# Mutations in a minibinder against a bacterial polymerase nucleotidyl transferase domain-containing protein

Target sequence: MDKKTTTALNRFSKKVKEFLDVEEIILFGSYAKGEQKYSSDIDIAVVVSDFEGDFLELNAKLFSIVRNIDLRIEPIILDRKNDRSGFLESIEKYGILI

Starting binder sequence: MSEPKQIVVNKLDRLLSLLGRSEEEKRKTKEEVVKGLTDEQAEEVAFILFIMTNAVMTYKIYFLN

Co-folded model of the target and the binder:
Amino acid sequence: MDKKTTTALNRFSKKVKEFLDVEEIILFGSYAKGEQKYSSDIDIAVVVSDFEGDFLELNAKLFSIVRNIDLRIEPIILDRKNDRSGFLESIEKYGILI
Amino acid sequence: MSEPKQIVVNKLDRLLSLLGRSEEEKRKTKEEVVKGLTDEQAEEVAFILFIMTNAVMTYKIYFLN
């Protein structure tokens, strides 16, 4: 994974932790698998233990962080306590902890 | 193509794939959406696509499986 992307993810991690009580941040998708193309989204799961707040407000704050760092970053907030689909379990198998 | 418009194209491609659209439907939609945008409008559209993608992914993760 290139230096520009690594730097952007570290900056994103720091900013999001100032704003949310984050359990872990997981890089998943094409960037985690080494299958990314130049324009690929950088998929980031922001895992929290207690998902409180308004969906739109939280995602607007996430977008504000992203636009000031790297618009390729696509974060999604995941609730540790509610992984019925197995999605979080799945990305933990191959994903990269940030 | 400008950087904001390229971001719109990429995010729209991702959203349309999540919604199950064909490659031809995606190509047509991306072309039509970008055609009428200024760069400032493209940044606003990128925000909307960011929100819609997150809503669709959240719905698929928590309600369709």

All structures and changes in binding reported here were predicted, not measured.

## 1. Binder positions 7 and 14

With methionine in place of Ile7 and valine in place of Arg14, recognition of the target was predicted to deteriorate. In helix 1 of the parent, initially the starting design, Ile7 lay against target Leu71 and Arg14 formed salt bridges with target Asp41 and Asp43. The mutant could not be placed reliably, and neither mutation could be blamed individually.

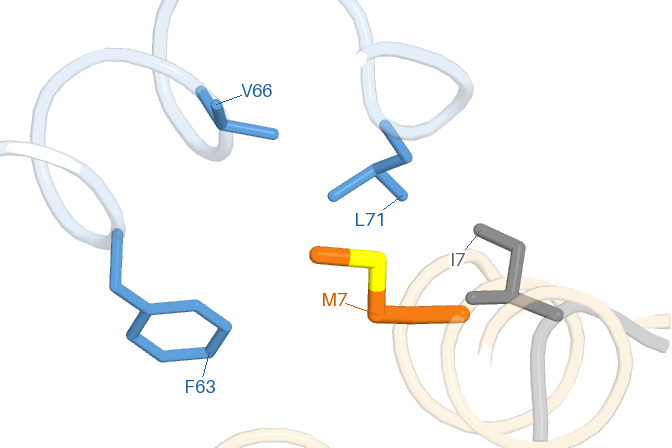
Methionine in place of Ile7 near target Phe63, Val66 and Leu71, with the old side chain gray, the new one orange and target residues blue. Dashes in these pictures mark polar contacts in a single prediction; a bond that most other predictions lack is treated as absent in the text.

## 2. Binder position 9

The model indicated that isoleucine in place of Val9 left the interface essentially intact. Neither side chain touched the target consistently from this helix 1 position. Elsewhere, binder Lys11 and Asn65 lost contact with target Asp41 and Ser85, respectively, at no evident cost. The parent was retained.

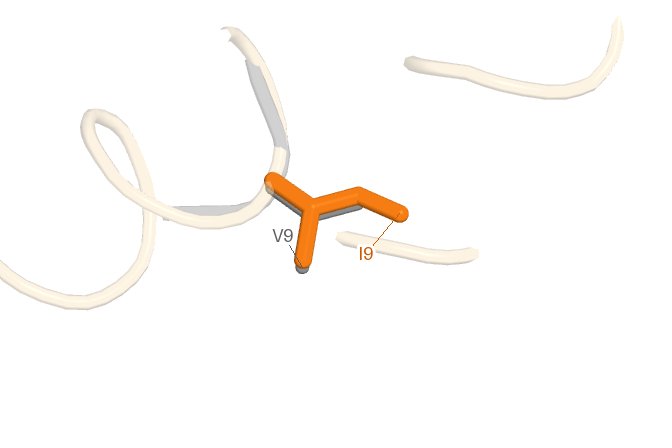
Isoleucine in place of Val9, with no target residue close enough to draw.

## 3. Binder positions 11 and 65

Were the binder to take on isoleucine in place of Lys11 and threonine in place of Asn65, little change in binding would be expected. Lys11, in helix 1, had paired with target Asp41 and Glu74 and hydrogen-bonded to the target Leu71 backbone. Isoleucine instead met target Phe63 as the binder shifted, and binder Arg14 took over the Glu74 and Leu71 interactions, perhaps compensating. The terminal threonine only grazed target Ser85. Neither mutation was kept.

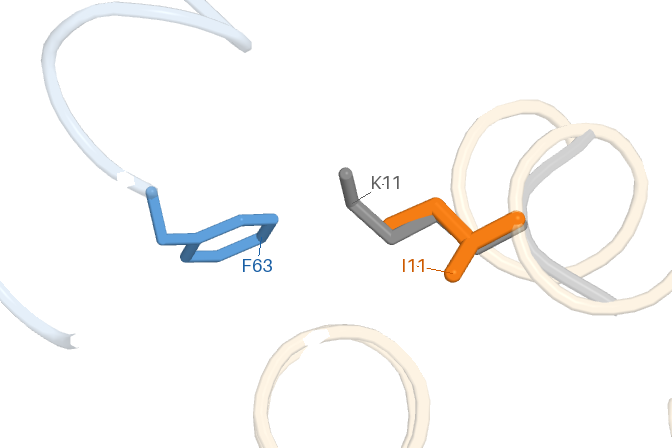
Isoleucine in place of Lys11 beside target Phe63, with the parent overlaid on the new pose.

## 4. Binder position 54

The mutant carried glutamine in place of Asn54; predicted binding was preserved. This helix 3 residue still touched target Phe55 and hydrogen-bonded to target Glu74, while the longer amide also reached target Asn59 and the Pro75 backbone. The extra reach brought no clear advantage, and the parent stood.

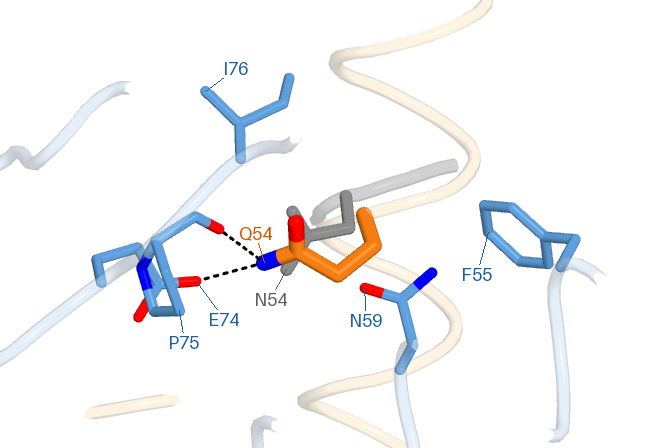
Glutamine in place of Asn54 among target Phe55, Asn59, Glu74 and Pro75.

## 5. Binder positions 47 and 54

With isoleucine in place of Phe47 and glutamine in place of Asn54, computed affinity was maintained relative to the parent. In helix 3, the smaller Ile47 kept contact with target Phe63 but not Ala60, and glutamine again bonded to target Glu74 and Pro75. Binder Glu3 gained a salt bridge to target Lys4, while binder Glu43 lost its bridge to target Arg67. The changes may have cancelled, and neither mutation was adopted.

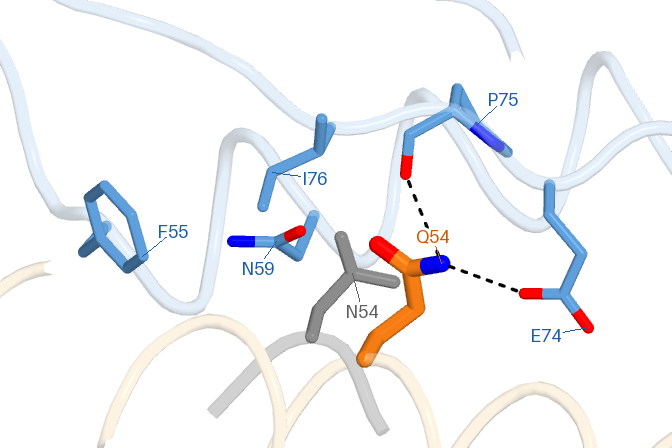
Glutamine in place of Asn54 near target Phe55, Glu74 and Pro75.

## 6. Binder positions 14 and 55

Recognition was expected to deteriorate should proline be put in place of Arg14 and serine in place of Ala55. No dependable complex emerged. Proline removed the charge facing target Asp41 and Asp43 and may have distorted helix 1, since it lacks a backbone amide hydrogen. Serine added polarity where helix 3 had met target Phe55. Both were discarded.

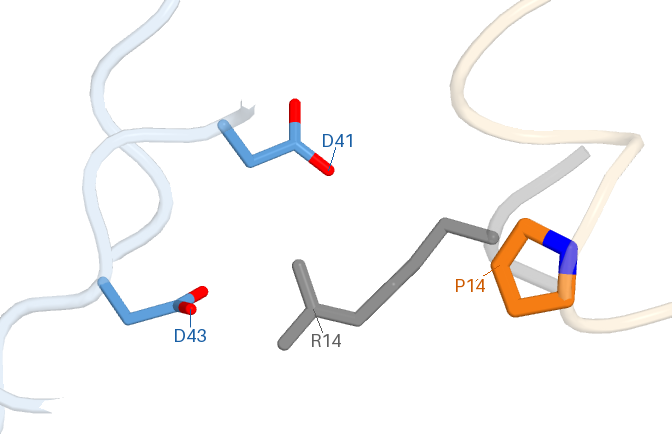
Proline in place of Arg14, overlaid on the parent's pose near target Asp41 and Asp43.

## 7. Binder positions 10 and 61

According to the model, proline in place of Asn10 and serine in place of Ile61 weakened the interface. Asn10, in helix 1, had hydrogen-bonded to the backbone of target Ser39, and Ile61, in helix 3, had rested on target Phe87. Helix disruption and lost hydrophobic contact were both plausible causes, but the mutant's placement was uncertain. It was dropped.

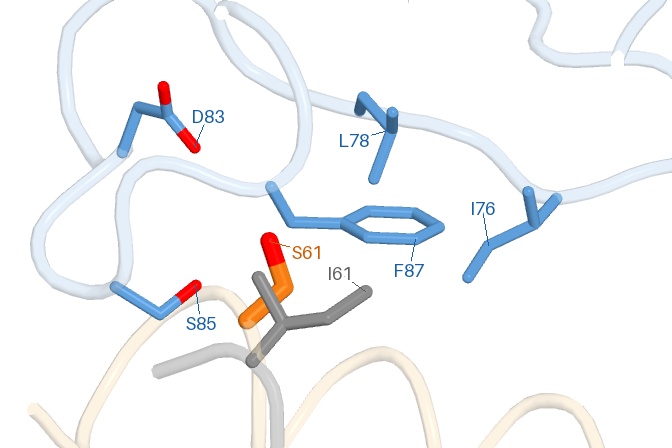
Serine in place of Ile61 near target Ile76, Leu78, Ser85 and Phe87.

## 8. Binder positions 14 and 47

Were the binder to carry tyrosine in place of Arg14 and glutamine in place of Phe47, the predicted result would be weaker binding. Tyrosine could not reproduce the salt bridges to target Asp41 and Asp43, and glutamine put a polar amide where a ring had covered target Ala60 and Phe63. Without a trustworthy structure, either explanation remained tentative. The parent was kept.

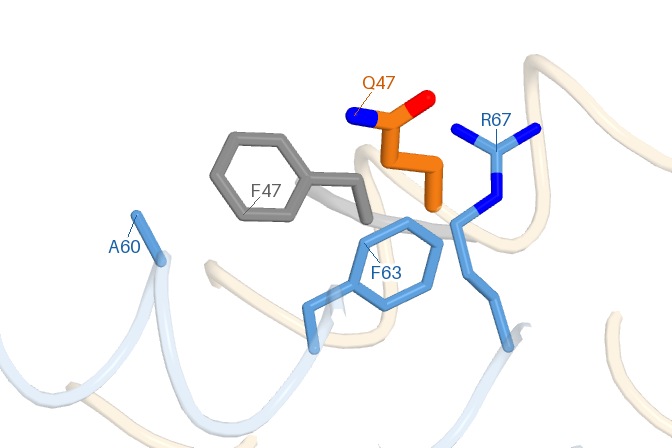
Glutamine in place of Phe47 near target Ala60, Phe63 and Arg67.

## 9. Binder positions 10 and 61

This mutant had glutamine in place of Asn10 and glutamate in place of Ile61; modelled binding was diminished. The amide facing target Ser39 was lengthened, and a charge replaced the hydrocarbon beside target Phe87. No convincing arrangement was found, and neither mutation went forward.

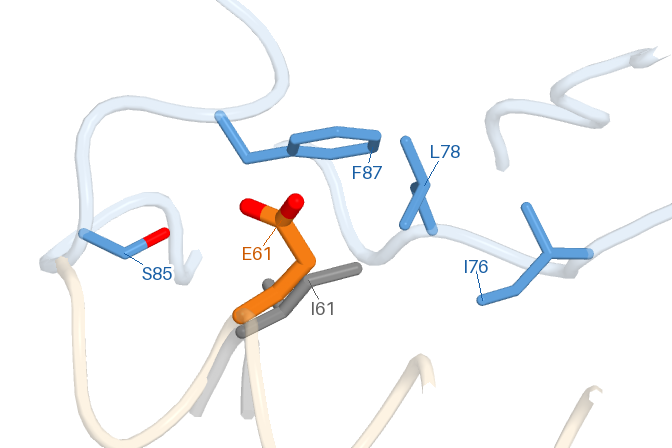
Glutamate in place of Ile61, overlaid on the parent's pose near target Ser85 and Phe87.

## 10. Binder position 11

Predicted affinity with leucine in place of Lys11 stayed near that of the parent, which was retained. As with isoleucine, the binder shifted and position 11 exchanged its polar interactions for contact with target Phe63, while binder Arg14 picked up the target Leu71 backbone. Hydrophobic contact apparently could substitute for the salt bridges without bettering them.

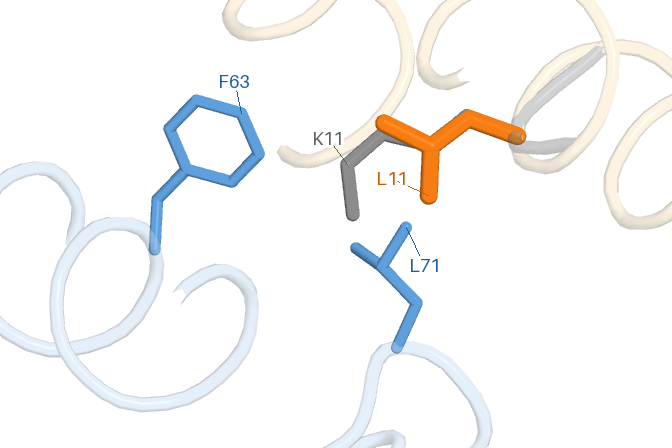
Leucine in place of Lys11 near target Phe63 and Leu71, with the parent overlaid on the new pose.

## 11. Binder position 61

With only serine in place of Ile61, recognition was predicted to deteriorate. Isoleucine had contacted target Phe87 through its side chain and target Ser85 through its backbone, whereas the mutant had no well-defined binding position and was set aside. Serine was perhaps too small either to cover the aromatic ring or to find replacement partners.

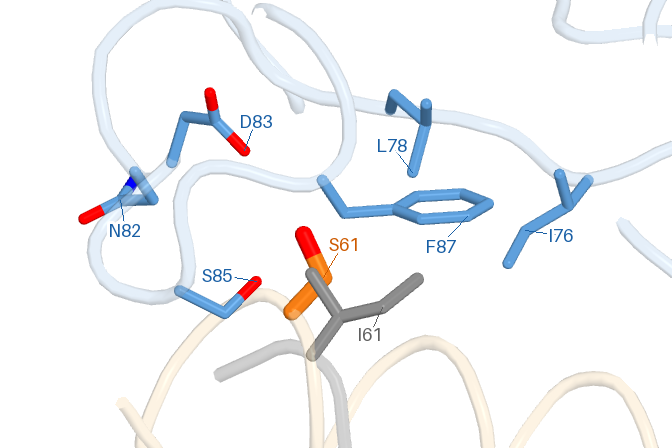
Serine in place of Ile61 near target Asn82, Asp83, Ser85 and Phe87.

## 12. Binder position 61

In the model, asparagine in place of Ile61 left the interface about as strong as before. It gave up target Phe87 but engaged the adjoining target loop, touching Asn82 and Asp83 and hydrogen-bonding with Ser85 and the Arg84 backbone. A neutral polar residue thus seemed tolerable if it found partners of its own. Isoleucine nevertheless stayed.

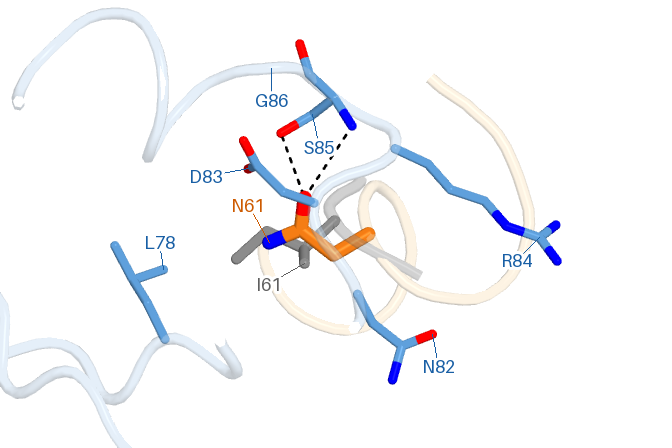
Asparagine in place of Ile61 beside target Asn82, Asp83, Arg84 and Ser85, with the parent overlaid on the new pose.

## 13. Binder position 47

Were the binder to take on isoleucine in place of Phe47 alone, the expected result would be a large improvement in binding. The side chain left target Ala60 and Phe63 for target Arg67 and Leu71. In helix 1, binder Glu3 paired with target Lys4 and joined binder Gln6 against target Tyr38, although binder Glu43 lost its salt bridge to target Arg67.

The compact, branched residue may have let both helices seat more favorably. The same mutation had brought no gain alongside Gln54, when it remained on target Phe63, so its benefit appeared to depend on position 54. This mutant became the parent.

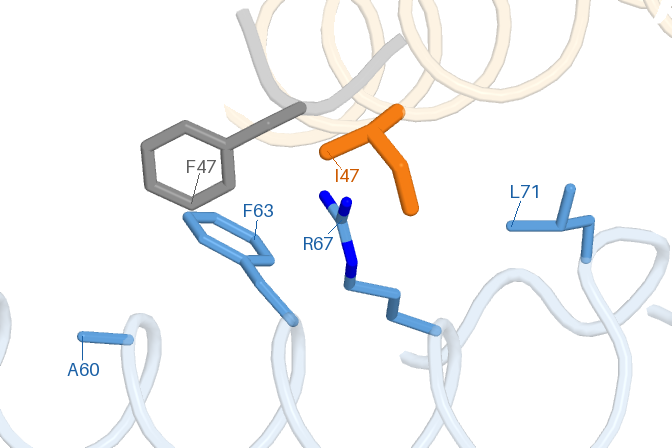
Isoleucine in place of Phe47 among target Ala60, Phe63, Arg67 and Leu71.

## 14. Binder positions 14 and 54

The mutant bore glutamate in place of Arg14 and leucine in place of Asn54; predicted binding was greatly diminished. Arg14 had paired with target Asp41, Asp43 and Glu74, an acidic cluster likely to repel glutamate. Leucine could not supply the hydrogen bond from Asn54 to the target Pro75 backbone. The effects were not separated, no reliable complex was obtained, and both mutations were rejected.

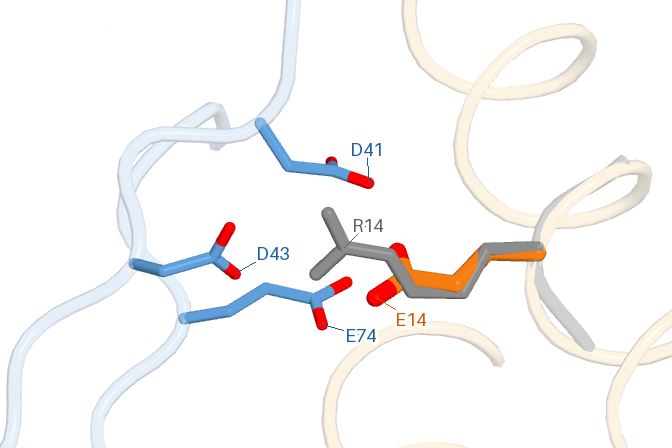
Glutamate in place of Arg14, overlaid on the parent's pose near target Asp41, Asp43 and Glu74.

## 15. Binder positions 23 and 50

With proline in place of Glu23 and methionine in place of Phe50, computed affinity increased greatly over the parent. Position 23, in helix 2, made no persistent target contact before or after. Met50, in helix 3, kept the ring's contacts with target Phe63, Val66 and Pro75 and added Glu74, while binder Lys11 gained hydrogen bonds to the backbone of target Arg72 and Ile73.

Flexible methionine may have fitted this surface better than a rigid ring, but an effect of proline on the binder's fold could not be excluded. Both mutations passed into the new parent.

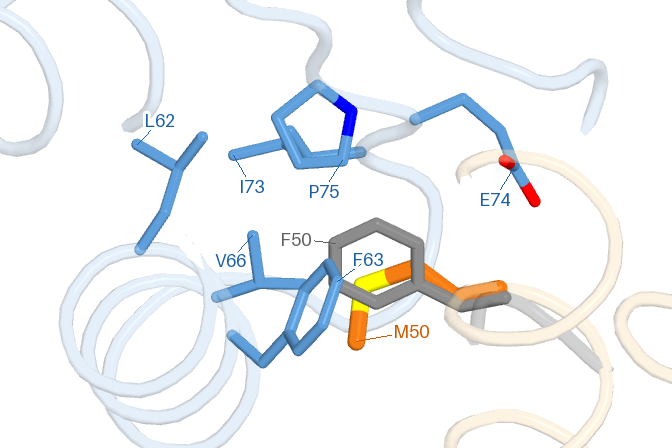
Methionine in place of Phe50 among target Phe63, Val66, Glu74 and Pro75.

## 16. Binder positions 6 and 14

Recognition was expected to continue largely unaltered should isoleucine stand in place of Gln6 and methionine in place of Arg14. Ile6 kept contact with target Tyr38 but not Ser39. Met14 surrendered the salt bridges to target Asp41 and Asp43 and leaned on target Glu74. A positive charge at position 14 therefore seemed dispensable in this setting. The parent was unchanged.

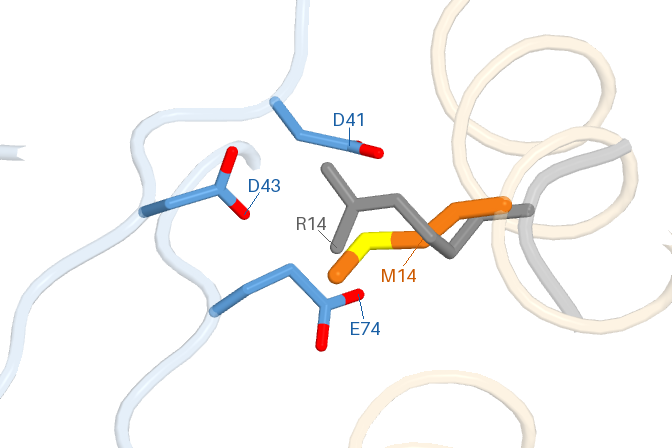
Methionine in place of Arg14 near target Asp41, Asp43 and Glu74.

## 17. Binder positions 3 and 51

The model suggested that tryptophan in place of both Glu3 and Ile51 weakened the interface. Trp3 spread over target Tyr38, Ser39 and Arg72 but forfeited the salt bridge to target Lys4. Trp51, in helix 3, extended beyond target Phe63 to Leu56, Asn59 and Ala60. Binder Asn10 and Lys11 lost bonds to the backbone of target Tyr38 and Arg72, respectively, so the added bulk may have disturbed the polar fit. Neither tryptophan was kept.

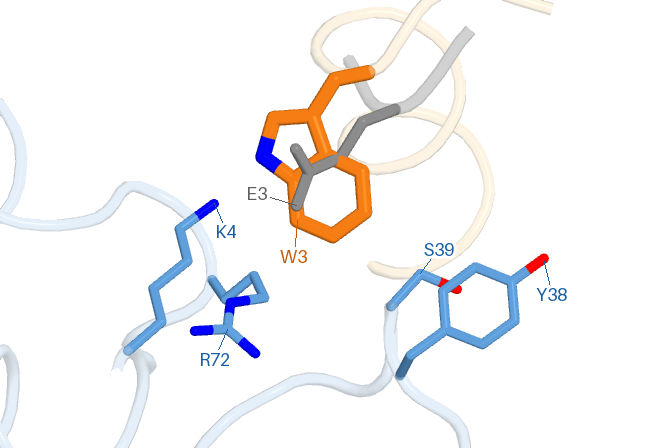
Tryptophan in place of Glu3 near target Lys4, Tyr38, Ser39 and Arg72.

## 18. Binder position 53

Were tyrosine introduced in place of Thr53, no appreciable change in binding would be predicted. Both residues rested on target Glu74 from helix 3, and the larger ring found no new partner. Binder Arg14 gained packing against target Asp41, while binder Lys11 parted from target Arg72. Threonine was retained.

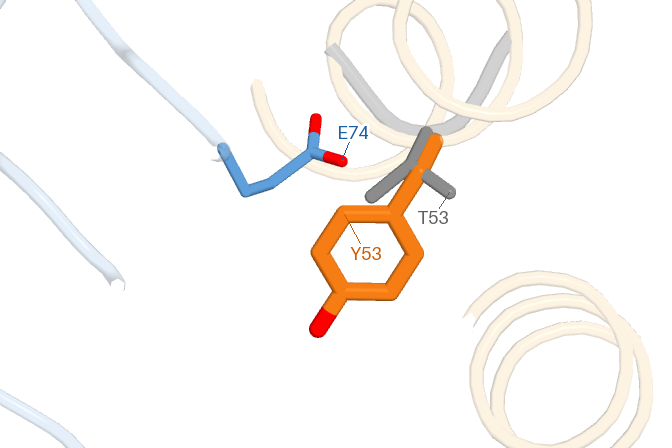
Tyrosine in place of Thr53 beside target Glu74.

## 19. Binder position 61

The mutant contained glutamate in place of Ile61; computed binding was diminished. Glutamate hydrogen-bonded to target Ser85, as asparagine had, but besides leaving target Phe87 it brought a negative charge close to target Asp83. Repulsion plausibly explained why the acid fared worse than its parent when the neutral amide had not. The mutation was discarded.

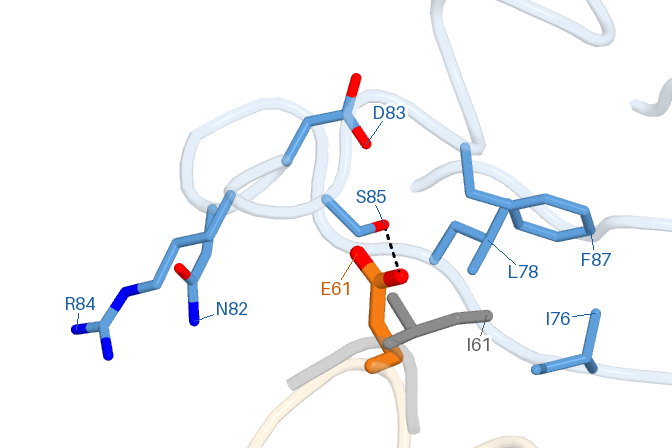
Glutamate in place of Ile61 near target Asp83, Ser85 and Phe87.

## The resulting design and the target's preferences

The best design was mutant 15, with proline in place of Glu23, isoleucine in place of Phe47 and methionine in place of Phe50. Its predicted binding was far better than that of the starting design.

Final binder sequence: MSEPKQIVVNKLDRLLSLLGRSPEEKRKTKEEVVKGLTDEQAEEVAIILMIMTNAVMTYKIYFLN

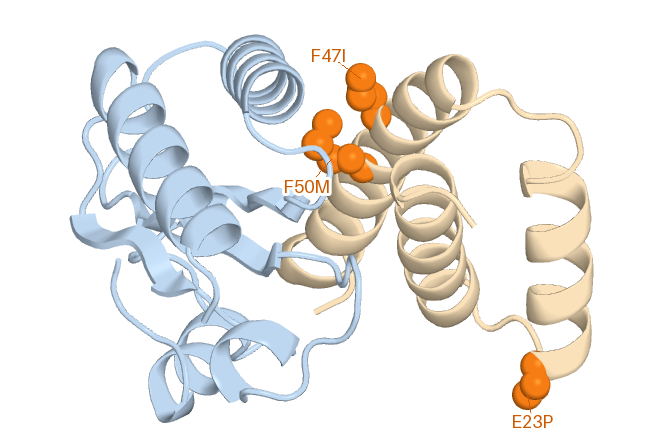
The final complex, with the target pale blue, the binder pale orange and side chains that differ from the start as orange spheres.

The predictions favored medium-sized, nonaromatic hydrophobic residues in binder helix 3: Ile47 against target Arg67 and Leu71, Met50 against target Phe63, Val66 and Pro75, and Ile51 against target Phe63. Only Ile47 was shown to help as a single mutation, since Met50 arrived with Pro23. Asparagine at position 54, bonded to target Asn59 and the Pro75 backbone, suited Ile47 better than glutamine did. Position 61 accepted isoleucine on target Phe87 or, in the starting design, asparagine bonded to the neighboring loop. Binder Met57, Thr58 and Tyr62 extended this face, and binder Glu44 paired with target Arg67, but none was varied.

Helix 1 supplied mainly polar contacts: Glu3 to target Lys4, Asn10 to the backbone of target Tyr38 and Ser39, and Lys11 and Arg14 to the acidic patch of target Asp41, Asp43 and Glu74. Certain hydrophobic replacements at positions 11 and 14 were tolerated without gain.

The predictions argued directly against serine or glutamate at position 61. On the weaker evidence of paired mutations, they also disfavored proline within helix 1, a negative charge facing the acidic patch, and tryptophan at positions 3 and 51.